Mutating a nanobody against a DinB-like protein

Target, a DinB-like domain-containing protein from Bacillaceae (possibly one domain of it): MNQQKETVIENCHHTLEWIENLHNISEEKWRKPIAKGKWTVAEVVGHFIYWDQYFINRIPEIIDESTLTQVDIESVNQEASRESKTKSKEEIFERFHQVREELIQLLQSLDDDLWDQEFHTNNGQYTLYGDLKRLINHDQHHIKQLEHVIY

Starting nanobody: QVQLQESGGGLVQAGGSLRLSCAASERIIGLIAMGWFRQAPGREREFLAQIRWGSGKTYYAESVKDRTTISRDNAKNTVYLEMNNLNADDTGIYFCAAGFSRDPTDPEKYKYWGQGTQVTVSS

The two are predicted to dock like this:
Amino acid sequence: MNQQKETVIENCHHTLEWIENLHNISEEKWRKPIAKGKWTVAEVVGHFIYWDQYFINRIPEIIDESTLTQVDIESVNQEASRESKTKSKEEIFERFHQVREELIQLLQSLDDDLWDQEFHTNNGQYTLYGDLKRLINHDQHHIKQLEHVIY
Amino acid sequence: QVQLQESGGGLVQAGGSLRLSCAASERIIGLIAMGWFRQAPGREREFLAQIRWGSGKTYYAESVKDRTTISRDNAKNTVYLEMNNLNADDTGIYFCAAGFSRDPTDPEKYKYWGQGTQVTVSS
């Protein structure tokens, strides 16, 4: 069993469980900025949904050595914020669960040998773990932001 | 459960064309490629063609590359095989398969298989 594969999958499960433990927070806390000038809890969870979609689409492109789809981070963040404002808390948690589970299933399905390979696209050279460390770091960063809301 | 179903087999005249399709019962999470193989009586399963599910990049066995086309429709979860100028050596059972690695030719790298469809080429 590939250790890098397991590390990424463990992170994905941890984040899923950690975020879902927030489902009982009040609507007031859900919609309040986590600090002055920062996102609300809703916006952070919405942000996870869109970044999970980004990786779901990106992983096959890396493996295929295709031209990688360029993503405008500002546009992703704006869309995540818009969706968080128009959907209920329950809808957003349901969507996060669905998308994170899809990402986990994708990662689990990949042949272990792919995690030992280097992929060469027109955009540069990639490994699965090297690229997915961005997901791990992103998840950990936002979990730390949210810890102040619940404690 | 994911199931693959081939269709389009049957009796074909020598010199004619084969057009097969293979539909997955549902979207296959993590799918890297779809392939076509065939098996004549008493022979081992032979790679024919593979298509990468995302990019559409194609790979063909040398023996058939000049008369064979693989294509896909991601929205329908369907892969297609067209083969022209058939001869008696093309008789066999044709299988579609779903793969989760980049290797096109090794049957062990494909995890889901259809039941197969018989193609018989007559003179």

The target site is mostly helical, with adjoining loops and a strand. It mixes nonpolar residues (Pro60, Ile63, Leu106, Leu110, Leu114, Phe119) with acidic ones (Asp64, Glu65, Glu102, Asp111, Asp113). Numbering runs sequentially along each chain, without an antibody scheme. Mutated residues are always the nanobody's, and the residues they contact are the target's. All structures and changes in binding here are computed, not measured.

What happens with serine in place of Ala33 and tyrosine in place of Phe100? Ala33, in CDR1, has no steady contact. Phe100, in CDR3, rests on Ser109 and shares a backbone hydrogen bond with Asp111.

Result: The pair is predicted to stabilize the complex, and this mutant becomes the current lead. Tyr100 keeps those contacts and adds Leu106 and Leu110, while Ser33 makes no steady contact. Broader ring packing may explain the gain, though Ser33 could help indirectly.

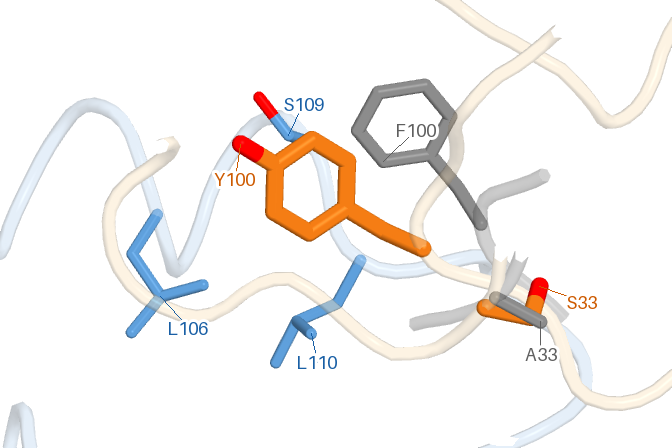
Tyr100 and Ser33 with target Leu106, Ser109 and Leu110; old side chains are gray, new ones orange and target residues blue. Dashes in these pictures mark polar contacts in a single prediction; a bond that most other predictions lack is treated as absent in the text.

How does the current lead respond to valine in place of Ile32 and lysine in place of Ser55? Ile32, in CDR1, lies against Pro60 and Ile63. Ser55, in CDR2, hydrogen-bonds to Asp64 through both backbone and side chain.

Result: Strong destabilization is predicted, and no reliable binding arrangement emerges. Lysine complements Asp64 in charge but may be too long to replace serine's close hydrogen bond. Valine also offers less nonpolar surface.

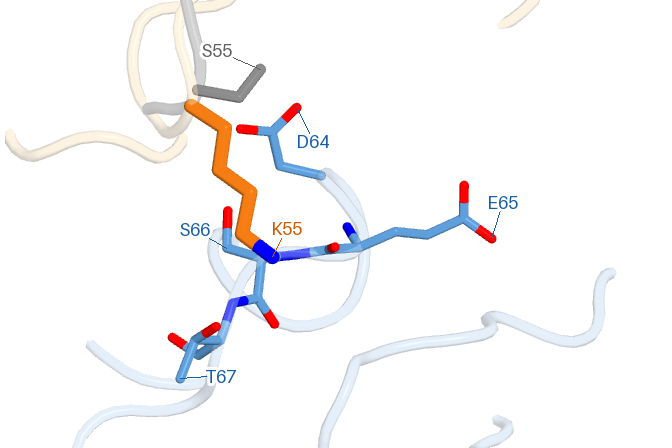
Lysine in place of Ser55, overlaid on the earlier pose, with target Asp64, Glu65 and Ser66.

What about serine in place of Gly30 and tyrosine in place of Arg102? Gly30, in CDR1, grazes Pro60 and Leu106. Arg102, in CDR3, touches Ile63, Leu114 and Phe119, forms a salt bridge with Glu65 and hydrogen-bonds to Gln117.

Result: These mutations are predicted to destabilize the complex greatly, leaving its geometry uncertain. Tyrosine cannot form the salt bridge, which is a plausible cause, although Ser30 may contribute.

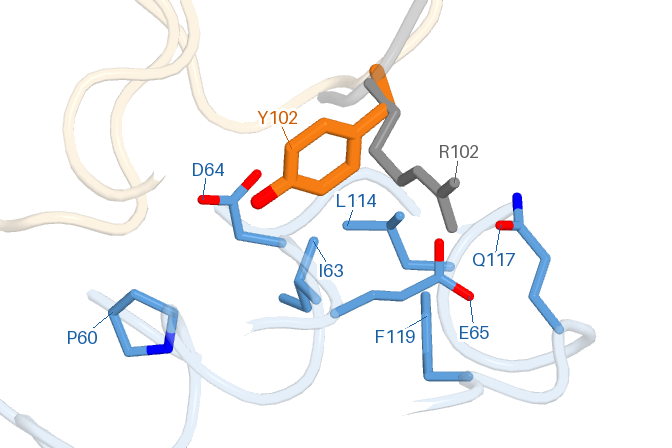
Tyrosine in place of Arg102, overlaid on the earlier pose, with target Ile63, Glu65, Gln117 and Phe119.

What follows from valine in place of Gly54 and aspartate in place of Ser101? Gly54, in CDR2, only brushes Asp64. Ser101, in CDR3, sits against Asp111 and hydrogen-bonds to it.

Result: The complex is predicted to be stabilized, making this the current lead. Val54 packs against Pro60. Asp101 brings negative charge near Asp111 and Asp113, and the nanobody's Tyr100 loses its Leu110 contact and backbone bond. The new nonpolar contact may outweigh these costs.

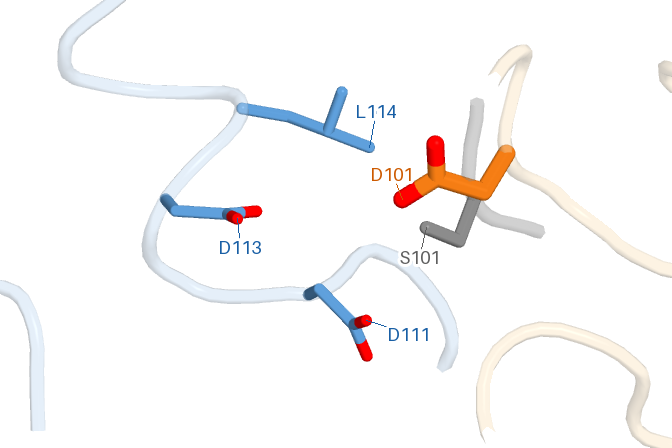
Aspartate in place of Ser101, with target Asp111, Asp113 and Leu114.

How does a mutant fare with tyrosine in place of Arg52 and proline in place of Arg102? Arg52, in CDR2, lies against Asp64 in a salt bridge. Arg102 engages Glu65, Gln117 and Phe119.

Result: The prediction is a large destabilization, without a trustworthy structure. Both charged partners for the target's acids are gone, and proline may also distort CDR3.

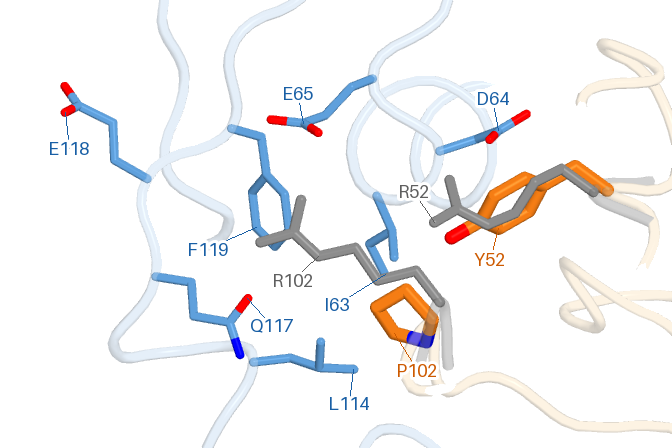
Pro102 and Tyr52, overlaid on the earlier pose, with target Asp64, Glu65, Gln117 and Phe119.

What is the effect of leucine in place of Ser55 and phenylalanine in place of Tyr100? Ser55 hydrogen-bonds to Asp64, while Tyr100 rests on Leu106 and Ser109.

Result: This mutant is predicted to destabilize the complex severely and cannot be placed with confidence. Each mutation removes a hydroxyl. Since the starting nanobody docks with Phe100, suspicion falls more on leucine, whose side chain cannot hydrogen-bond to Asp64.

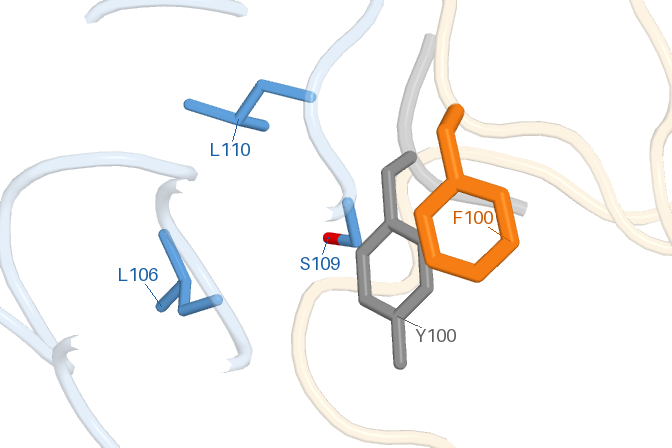
Phenylalanine in place of Tyr100, with target Leu106, Ser109 and Leu110.

What comes of lysine in place of Gly30 and threonine in place of Ile32? Gly30 skims Ile56, Pro60 and Leu106, and Ile32 covers Pro60 and Ile63.

Result: A large destabilization is predicted, with no dependable docking. Both mutations bring polar groups to a nonpolar patch, probably a poor match.

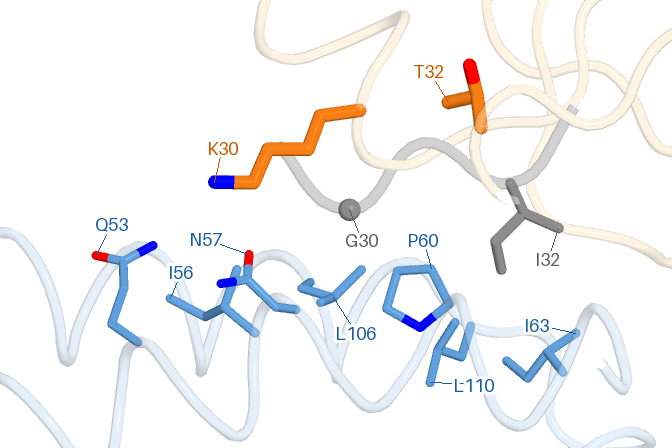
Lys30 and Thr32, overlaid on the earlier pose, with target Ile56, Pro60, Ile63 and Leu106.

What happens with phenylalanine in place of Val54 and arginine in place of Lys57? Val54 touches Pro60, and Lys57, also in CDR2, only just reaches Asp64 and Glu65.

Result: Together they are predicted to destabilize the complex strongly. Phe54 still meets Pro60, and Arg57 gains a salt bridge to Asp64 and a hydrogen bond to its backbone. The nanobody's Lys111 loses a hydrogen bond to target Ser109. These contacts do not explain so large a drop, though the ring may be too bulky.

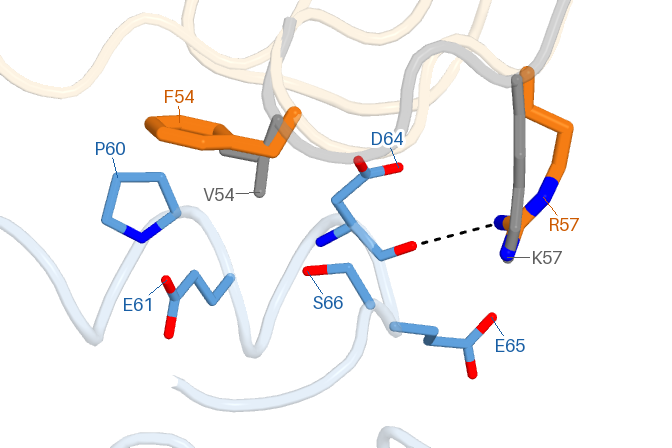
Phe54 and Arg57, with target Pro60, Asp64 and Glu65.

And with lysine in place of Arg52 and arginine in place of Lys57? Arg52 forms a salt bridge with Asp64, whereas Lys57 has only glancing contacts with Asp64 and Glu65.

Result: Here the complex is predicted to be greatly destabilized. Arg57 bonds to Asp64 as before, but Lys52 touches it without a salt bridge. Position 52 may need arginine's reach and broad charged tip.

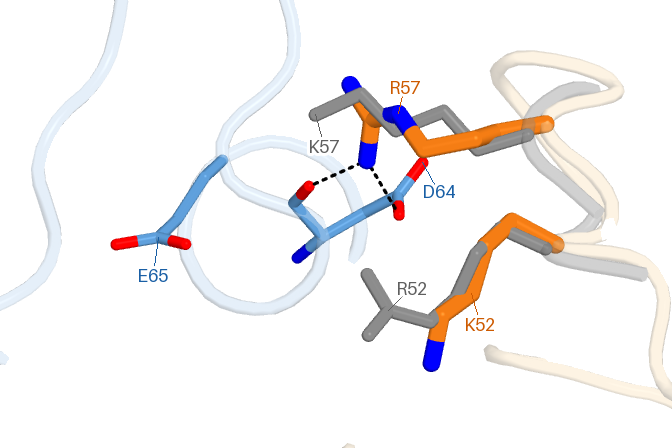
Lys52 and Arg57, with target Asp64 and Glu65.

What about arginine in place of Lys57 and serine in place of Asp101? Lys57 grazes Asp64 and Glu65, and Asp101 lies near the like charges of Asp111 and Asp113.

Result: The combination is predicted to stabilize the complex and becomes the current lead. Arg57 makes its bonds to Asp64, Ser101 hydrogen-bonds to Asp111, and the nanobody's Tyr100 recovers its Leu110 contact and backbone bond. Relief of repulsion and the added salt bridge may both help.

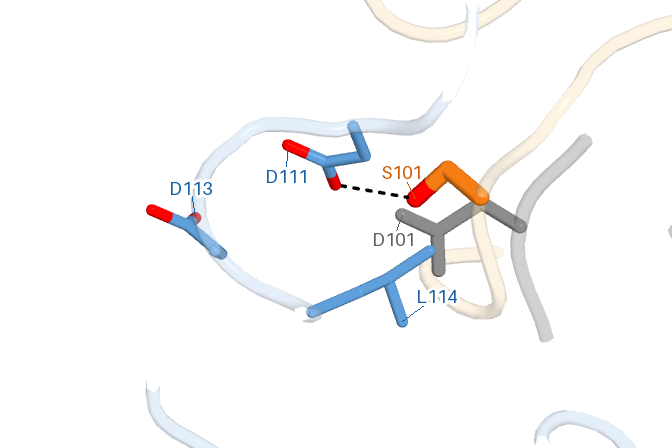
Serine in place of Asp101, with target Asp111, Asp113 and Leu114.

How does the current lead take tyrosine in place of Arg27 and glutamate in place of Gly30? In CDR1, Arg27 brushes Asn57, and Gly30 brushes Pro60 and Leu106.

Result: Strong destabilization is predicted, and the nanobody shifts. Tyr27 grazes Pro60 and Glu30 grazes Ser109, while the nanobody's Tyr100 leaves Leu106, Ser109 and Leu110 for Leu114. A side chain at position 30 may force this move.

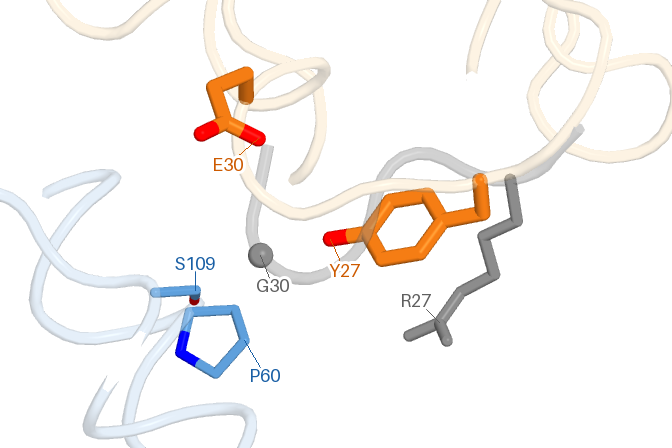
Glu30 and Tyr27 with target Pro60 and Ser109, the old nanobody overlaid on the new pose.

What follows from valine in place of Leu31 and valine in place of Arg102? Leu31, in CDR1, lightly touches Pro60. Arg102 contacts Ile63, Glu65, Gln117 and Phe119.

Result: This pair is predicted to destabilize the complex. Val31 keeps the light touch, but Val102 packs only on Leu114. Losing arginine's polar bonds and reach is the likelier cause.

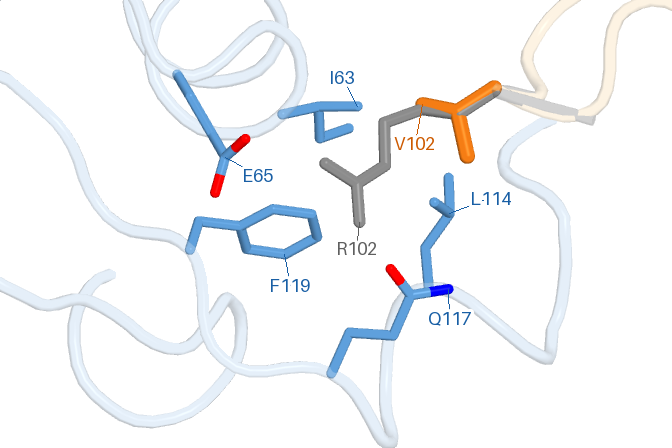
Valine in place of Arg102, with target Ile63, Glu65, Leu114, Gln117 and Phe119.

What is the effect of leucine in place of Ile32 and glutamine in place of Tyr100? Ile32 covers Pro60 and Ile63. Tyr100 lies on Leu106, Ser109 and Leu110 and bonds to the Asp111 backbone.

Result: The prediction is a destabilized complex. Leu32 trades Pro60 for Asp64. Gln100 hydrogen-bonds to the backbones of Ser109 and Asp111 and touches Leu110 and Leu114, while the nanobody's Ser101 loses Asp111. The new bonds apparently fail to repay the lost contacts.

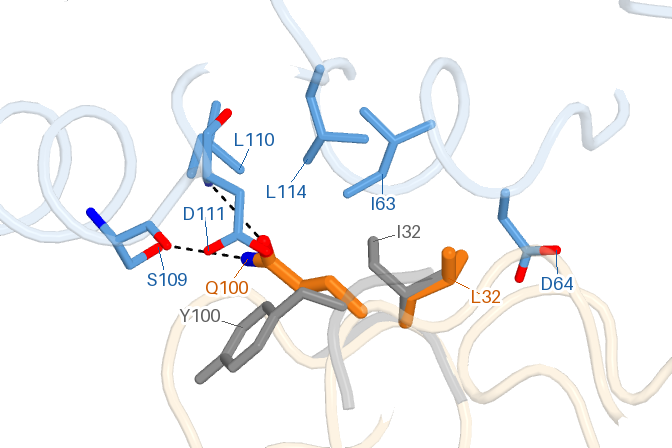
Gln100 and Leu32 with target Ile63, Asp64, Ser109 and Asp111, the old nanobody overlaid on the new pose.

How does a mutant fare with valine in place of Ile32 and arginine in place of Lys109? Ile32 touches Pro60 and Ile63. Lys109, in CDR3, rests on Asp111 and forms salt bridges with it and Asp113.

Result: Destabilization is predicted. Val32 keeps both contacts and Arg109 both salt bridges, but the nanobody's Tyr100 and Ser101 lose their hydrogen bonds to Asp111. The larger arginine may disturb that network, and valine may pack less fully.

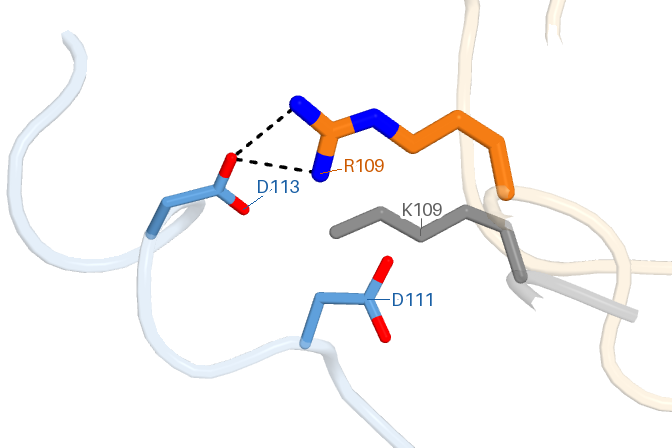
Arginine in place of Lys109, with target Asp111 and Asp113.

What comes of glutamine in place of Arg52 and methionine in place of Arg102? Arg52 pairs with Asp64. Arg102 pairs with Glu65 and also contacts Ile63, Gln117 and Phe119.

Result: The mutations are predicted to destabilize the complex severely, and no reliable structure is found. Both side chains are fairly long but neutral, suggesting that length cannot substitute for charge.

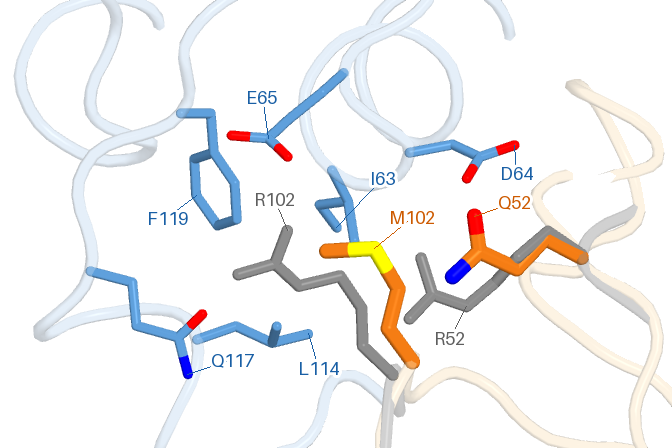
Met102 and Gln52, overlaid on the earlier pose, with target Asp64, Glu65, Gln117 and Phe119.

The best design overall carries Ser33, Val54, Arg57 and Tyr100, with Ser101 restored. Its interface is modelled with confidence, and it is predicted to form a far more stable complex than the starting nanobody.

Final nanobody: QVQLQESGGGLVQAGGSLRLSCAASERIIGLISMGWFRQAPGREREFLAQIRWVSGRTYYAESVKDRTTISRDNAKNTVYLEMNNLNADDTGIYFCAAGYSRDPTDPEKYKYWGQGTQVTVSS

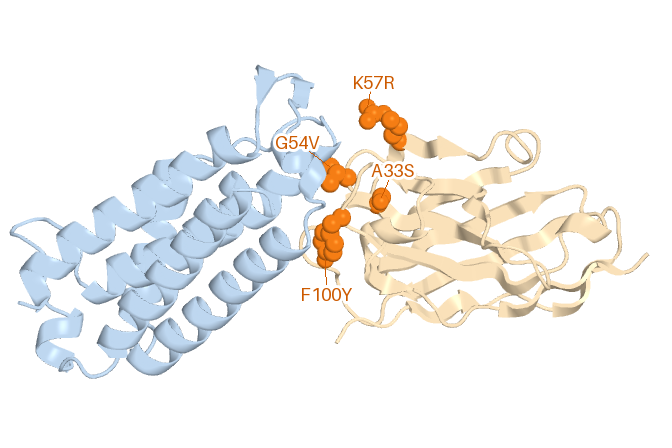
The whole final complex, with the target pale blue, the nanobody pale orange and side chains that differ from the start as orange spheres.

What does this target want from a binder? Because the mutations come in pairs, individual preferences remain inferences. The predictions favor nanobody Arg52, Ser55 and Arg57 around target Asp64, and nanobody Arg102 reaching target Glu65, Gln117 and Phe119. At target Asp111 and Asp113, they favor the nanobody's small, neutral Ser101 and positive Lys109. For packing, they favor branched nonpolar Ile32 and Val54 against target Pro60, and aromatic Tyr100 across target Leu106, Ser109 and Leu110.

The predictions weigh against replacing nanobody Arg52 or Arg102, adding a side chain at position 30, or enlarging Val54 or Ser55. Even conservative swaps at positions 32, 52 and 109 appear only in mutants predicted to be less stable, so shape seems to matter alongside charge and polarity.